Interviewer: The target is the ribonuclease VapC, or possibly one domain of it, and the binder is a nanobody, numbered sequentially along its chain.

Target sequence: MTIYYLDTSAALKLLIEEDESEPLAQWLNQTVSHSPDSAGDIALCSSFLLSTELHCAARRRRELDEEAVATLLSGVELVDVSREHLLNAAGDSAGLRSADAIHLTVALDIRSDALLTYDREMRIAARRRGLGVVAPA

Starting nanobody: QVQLQESGGGLVQAGGSLRLSCVASGRHTWLKTRVWFRQAPGKERKFVAAILVNMIDKAESVKGRFTISRDNAKNTVHLQMNSLKPEDTAVYYCHSMMNASPDIYWGKGTQVTVSS

In silico complex, binder last:
């Protein structure tokens, strides 16, 4: 199974029209829709932190539709954030913001094949840890 | 500007099928979440199904009976309704939130009537 970890920056491009929104949506549609329904399927994953981030953001930002958030999250496999994840993220030396450090930690823990992100600091941090990066443009 | 137009409603017997369509105009409309709501007389609008890119959410009451899909080339979202029940009788609305605007876009609705 190929695992792509969706971070907040990429999720927001699917929810709000921005420059890379169309290439990202086309890539996702081609990559996930062209996957066989059989073994070797592609999974789009994230942590439950993403759910908190998007729901809270939708309450603050009128351009974020709550139904769109729910629909996006229904298409993403969300993993629990453990105390171990939080402790490991706290030890992160890359200088990431706390949410980003948690996302990277979870992405590494589930052995993601690539991080789907548009955040420059996340891209750099992921590559330093040997995690591939995808940002269709 | 984005415009939404529903079609495909009608009268059908219980157990029958209908296919609703929602055509959208505007840039990158297939990136936007398209949502079907329904409203029975005297009731609040209720969520039916939504699609964002290829991600799908459905109300529990319609799982296994209704399928939402999209035709990106035609900017059209379909709601295939099978095994229809009288309880499915409602006006079905297509909805989308567009761009950075807080404005919500609704179609005019299409009537679905399921007789016993």
């Amino acid at each position: 199974m190929t695992i792509y970890y969706l971070d907040t920056s990429a999720a927001l491009k699917l929810l709000i029209e921005e420059d890379e929104s169309e290439p990202l949506a086309q890539w996702l549609n081609q990559t996930v829709s062209h996957s066989p329904d059989s073994a070797g399927d592609i999974a789009l994953c994230s942590s439950f932190l993403l759910s908190t981030e998007l729901h809270c953001a939708a309450r603050r930002r009128r351009e974020l539709d709550e139904e769109a958030v729910a629909t996006l999250l229904s298409g993403v496999e969300l993993v629990d954030v453990s105390r171990e994840h939080l402790l490991n993220a706290a030890g992160d030396s890359a200088g990431l913001r706390s949410a980003d450090a948690i996302h990277l930690t979870v992405a590494l823990d589930i052995r993601s094949d690539a991080l789907l992100t548009y955040d420059r600091e996340m891209r750099i941090a992921a590559r330093r840890r040997g995690l591939g990066v995808v940002a269709p443009a | 500007q984005v415009q939404l137009q529903e079609s495909g409603g009608g009268l059908v017997q219980a157990g029958g099928s209908l296919r609703l369509s929602c055509v959208a105009s505007g840039r990158h409309t297939w990136l936007k979440t398209r949502v079907w709501f329904r409203q029975a007389p005297g009731k609040e609008r209720k969520f039916v199904a939504a699609i964002l890119v290829n991600m799908i959410d459905k109300a529990e009451s319609v799982k296994g009976r209704f399928t939402i899909s999209r035709d990106n080339a035609k900017n059209t979202v379909h709601l295939q309704m099978n095994s229809l029940k009288p309880e499915d009788t409602a006006v079905y609305y297509c909805h989308s939130m567009m761009n950075a605007s807080p404005d919500i876009y609704w179609g005019k609705g299409t009537q679905v009537t399921v007789s016993s």

What is the site like?

Designer: It is largely helical, with target leucines such as L15 and L72 amid acidic residues such as E17, D65 and E67. All structures and outcomes here are computed estimates that still need experimental confirmation.

Interviewer: Would you expect the first trial, H28E, T33K and I56T, to help the nanobody engage the target?

Designer: No, it should hinder engagement, so the start remains the working design. In CDR1, K33 gains salt bridges to target D65 and E67, but E28 loses the histidine's hydrogen bond to target E17, perhaps through charge repulsion. T56 stays marginal, like the isoleucine.

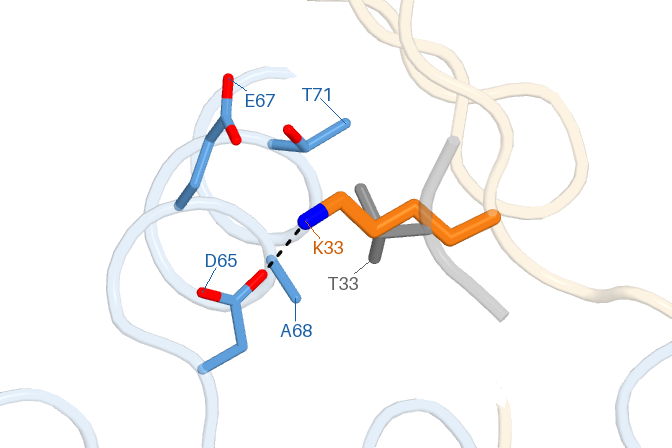
T33K beside target D65, E67, A68 and T71, with the old side chain gray, the new one orange and target residues blue. The close-ups each come from a single predicted structure, whose polar contacts are dashed; the text goes by what most predictions agree on, which may be fewer bonds.

Interviewer: Where does A50Y with D57I land relative to the working design?

Designer: Far below it in the predictions, with no reliable pose. These CDR2 positions originally rest on target T71 and S74. Tyrosine may be too bulky, but the trial can't separate the substitutions.

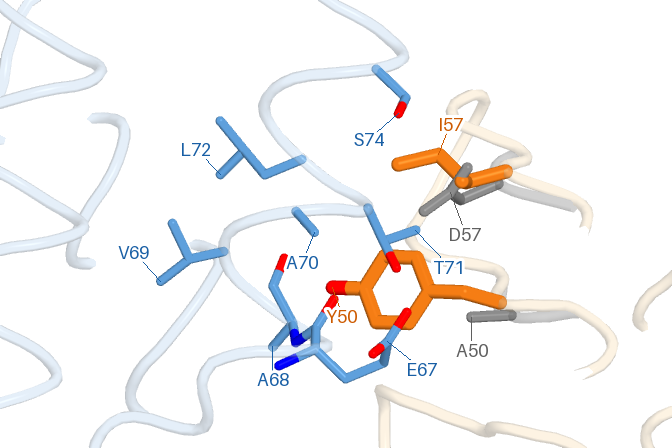
A50Y and D57I overlaid on the earlier pose, near target E67, T71 and S74.

Interviewer: Does K32S raise, lower or preserve binding?

Designer: It raises predicted binding and is carried forward. This CDR1 position gives up a salt bridge to target E17, and serine makes no steady contact. Binder N99 gains packing on target L15, but the contacts don't clearly explain the improvement.

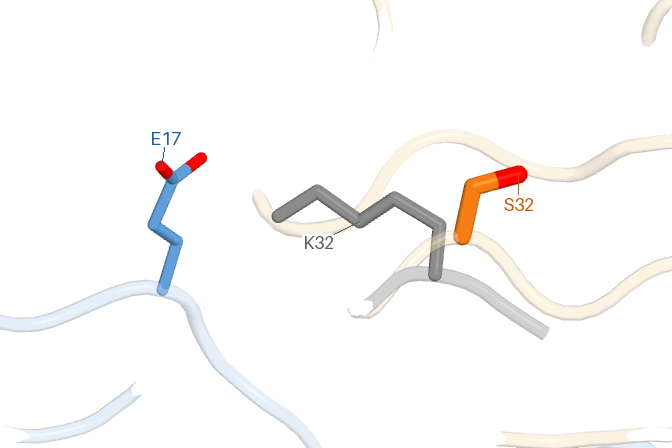
K32S beside target E17.

Interviewer: How would N54A with M55F change the interaction?

Designer: It would weaken it greatly in the model, leaving the pose uncertain, so both are dropped. In CDR2, N54 hydrogen-bonds to the target backbone at L28 and V32, which alanine's side chain can't do, while M55 lies against target H34, T71, L72 and G75. Either change could be responsible.

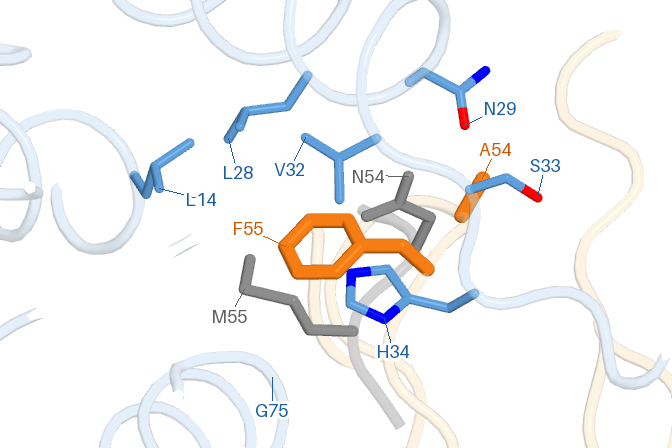
N54A and M55F overlaid on the earlier pose, near target L28, V32, H34 and G75.

Interviewer: Give me a call on T29I with N99Y: keep, cut or indifferent?

Designer: Cut; predicted binding worsens. In CDR3, N99 hydrogen-bonds to the backbone of target L15 and packs against L15 and I16. Tyrosine trades all that for contact with target E17, possibly a poor exchange. Position 29 only grazes the target as threonine and has no steady contact as isoleucine.

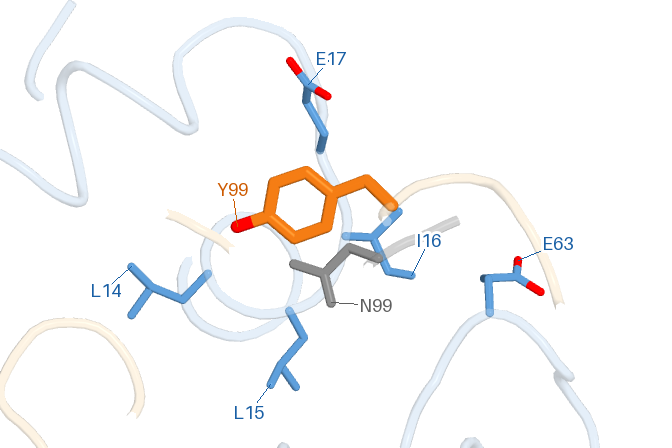
N99Y near target L15, I16 and E17.

Interviewer: Can L52F, M55F and D57R be regarded as beneficial?

Designer: Yes, they are predicted to be, and all three join the working design. F52 keeps leucine's contacts with target T71 and L72 and adds L14, L15 and A68. F55 gives up target H34 but reaches L28 and L44. R57 forms a salt bridge with target E67, where aspartate put like charges together. Fuller hydrophobic packing and matched charge are both plausible reasons, though neither is isolated.

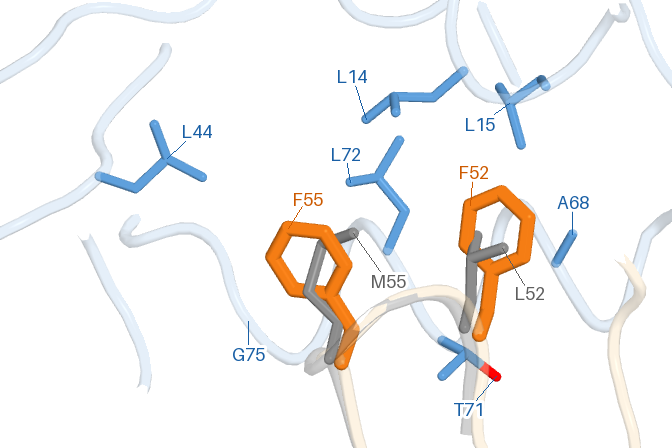
L52F and M55F among target L14, L15, L44, T71 and L72.

Interviewer: Would you expect F52Y to help?

Designer: No, it should hinder engagement severely, so F52 stays. Tyrosine gains a hydrogen bond to the backbone of target L14 but loses contact with L72. I infer that this greasy patch accommodates the added hydroxyl poorly, even with a bonding partner.

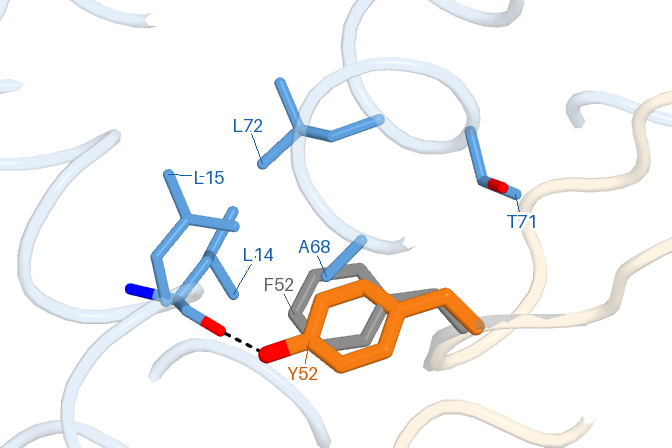
F52Y among target L14, L15, A68, T71 and L72.

Interviewer: Where does the N54I variant land?

Designer: About on par in the predictions, so N54 stays. Isoleucine replaces a hydrogen bond to the backbone of target L28 with packing against L28, N29, V32 and S33. The packing may offset the lost bond.

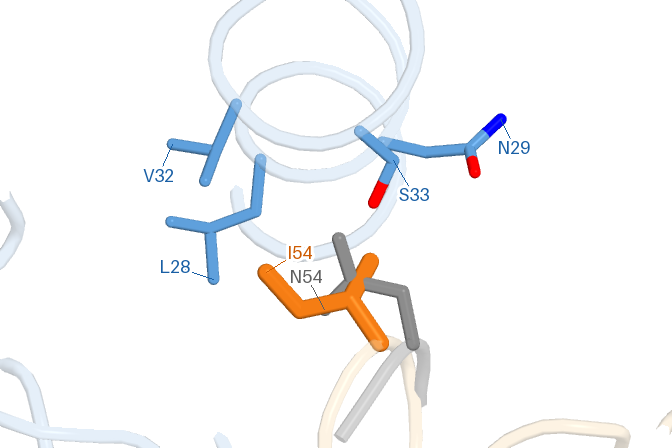
N54I beside target L28, N29, V32 and S33.

Interviewer: Indicate whether A50E with F55I raises, lowers or preserves binding.

Designer: It lowers predicted binding sharply, with no trustworthy pose, so neither is kept. A50 only brushes target T71, and glutamate would add bulk and negative charge near an acidic helix. Isoleucine may also fall short of phenylalanine's reach to target L28 and L44.

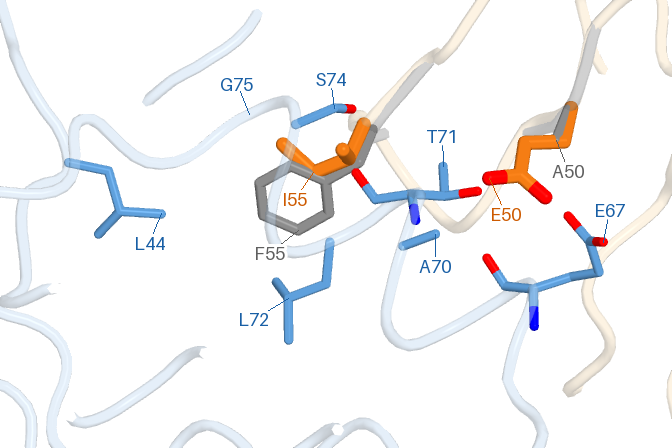
A50E and F55I overlaid on the earlier pose, near target L44, E67, T71 and L72.

Interviewer: How would R27K with F55P change the interaction?

Designer: It would weaken it greatly in the model, which settles on no dependable pose, so both go. R27 in CDR1 has no steady target contact, making proline the likelier cause. It removes the aromatic ring lying against target L28, L44 and L72, and could distort CDR2.

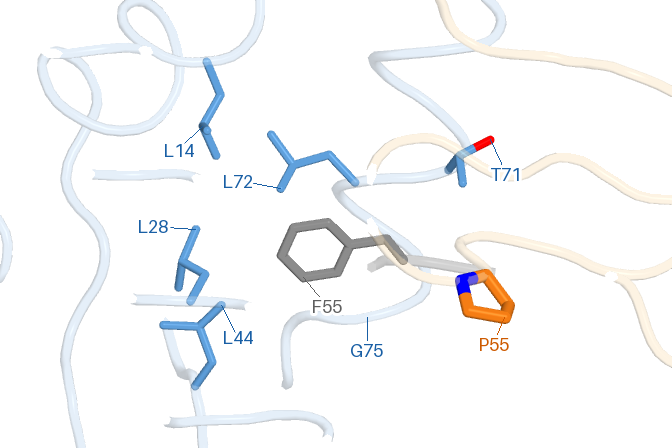
F55P overlaid on the earlier pose, near target L28, L44 and L72.

Interviewer: What's your call on R57E with S101T?

Designer: Cut; predicted binding is far worse. E57 loses the salt bridge to target E67 and the packing on A70 and T71, retaining only S74. Position 101 in CDR3 merely loses faint contact with target R62 and E63, so I suspect the charge reversal.

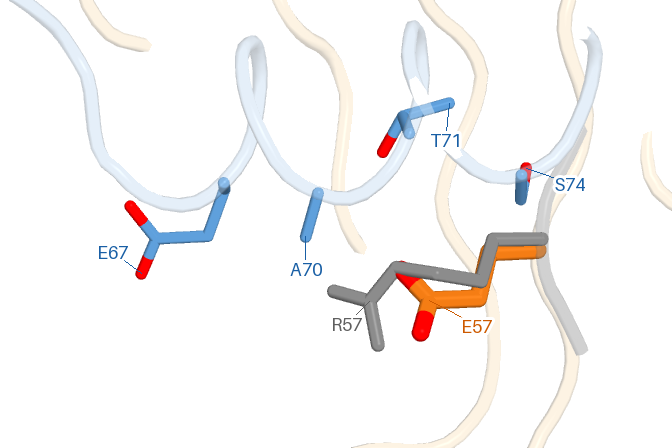
R57E near target E67, A70, T71 and S74.

Interviewer: Can L31N with T33A be regarded as beneficial?

Designer: Yes, the pair is predicted to help and is carried forward. In CDR1, position 31 moves from target S21 to E17. A33 keeps threonine's packing on target E67 and A68, and hydrogen-bonds to D65 through its own backbone. Binder N54 gains a bond to the backbone of target V32, while binder W30 loses one to E22. These exchanges suggest no clear cause.

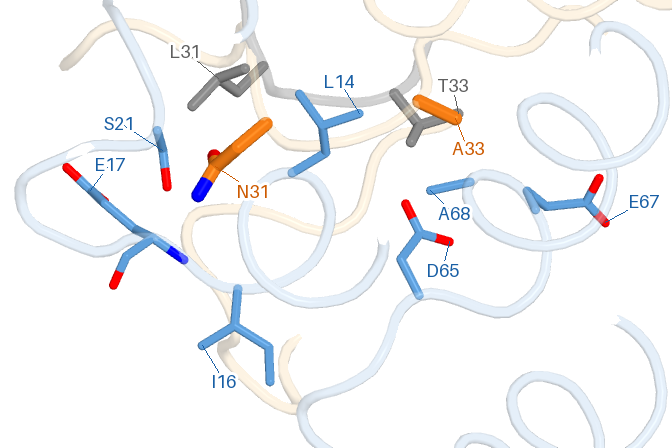
L31N and T33A near target E17, S21, D65, E67 and A68.

Interviewer: Would you expect S32D, F55Y and S101N to help?

Designer: No, they should hinder engagement badly, and none is kept. Y55 loses phenylalanine's packing on target L28 and L44, perhaps because its hydroxyl suits those leucines poorly. D32 brings negative charge where serine skims target D65. Neither D32 nor N101 makes steady contact.

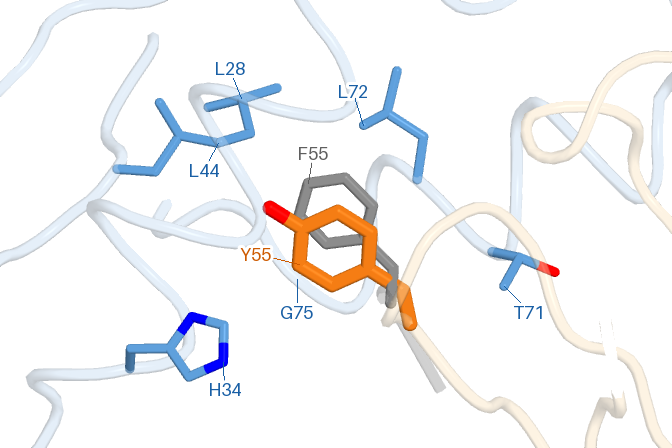
F55Y near target L28, L44, T71 and L72.

Interviewer: Where does F52Y with N99S land?

Designer: Far below the working design in the predictions, so it is dropped. Y52 again bonds to the backbone of target L14 and loses L72, while position 99 is peripheral with either side chain. The earlier single substitution suggests tyrosine is enough to explain this.

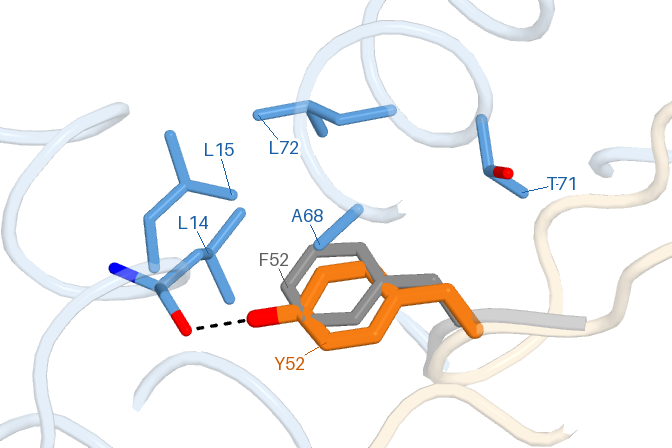
F52Y among target L14, L15, T71 and L72.

Interviewer: Do A50Y, F52M and F55L raise, lower or preserve binding?

Designer: They lower predicted binding steeply, with no convincing pose, so the working design stands. Both aromatic rings leave the target's leucine patch around L72, while tyrosine may crowd target T71. The separate costs are unknown.

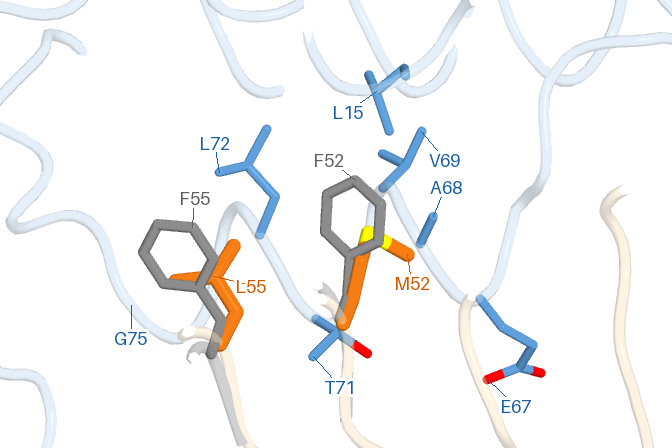
F52M and F55L overlaid on the earlier pose, near target L15, T71, L72 and G75.

Interviewer: How would N31L with S101T change the interaction?

Designer: It would strengthen it, by prediction, and both are kept. The restored leucine touches target S21 as well as E17. Binder W30 regains its hydrogen bond to target E22 and packs on Q26 and N29, although binder A33 loses its bond to D65. T101 makes no steady contact, so a better-seated CDR1 is a plausible but unproven reason.

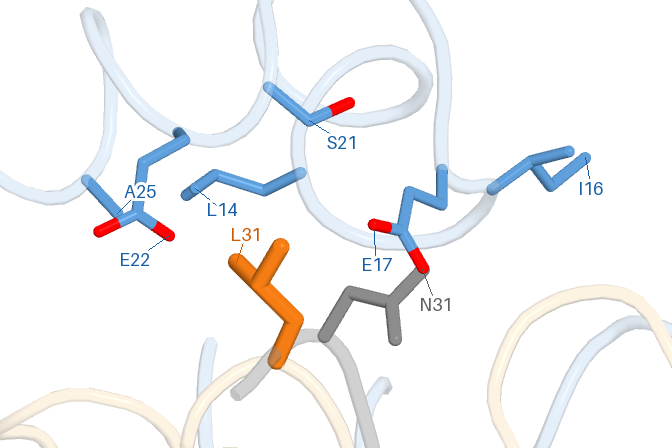
N31L near target E17, S21, E22 and A25.

Interviewer: Which design is best overall?

Designer: That one, carrying K32S, T33A, L52F, M55F, D57R and S101T. It is predicted to bind far better than the start, with a confidently modelled interface.

Final nanobody: QVQLQESGGGLVQAGGSLRLSCVASGRHTWLSARVWFRQAPGKERKFVAAIFVNFIRKAESVKGRFTISRDNAKNTVHLQMNSLKPEDTAVYYCHSMMNATPDIYWGKGTQVTVSS

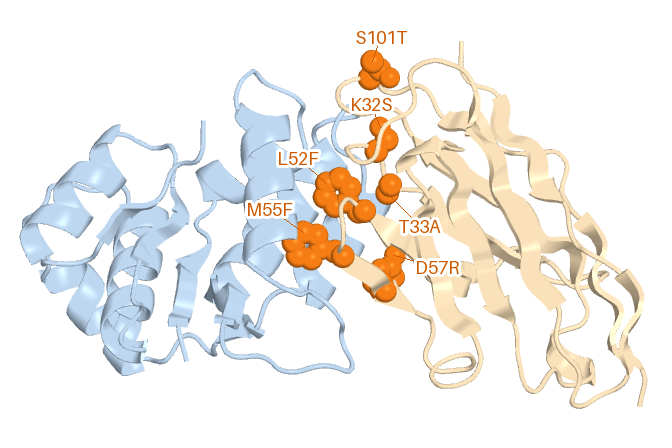
The final complex, with the target pale blue, the binder pale orange and side chains that differ from the start as orange spheres.

Interviewer: So what does this target want from a binder?

Designer: The predictions favor phenylalanines at binder positions 52 and 55, covering target L14, L15, L28, L44 and L72, with arginine at 57 facing target E67. In CDR1, they favor W30 and L31 along the target stretch from E17 to N29, followed by small residues at 32 and 33. Position 54 accepts asparagine or isoleucine, and binder M97 lies against the target loop from E63 to D65.

They argue most directly against tyrosine at 52. With less certainty, since those substitutions came in combinations, they disfavor replacing F55, enlarging A50 and placing acidic side chains near the target's own.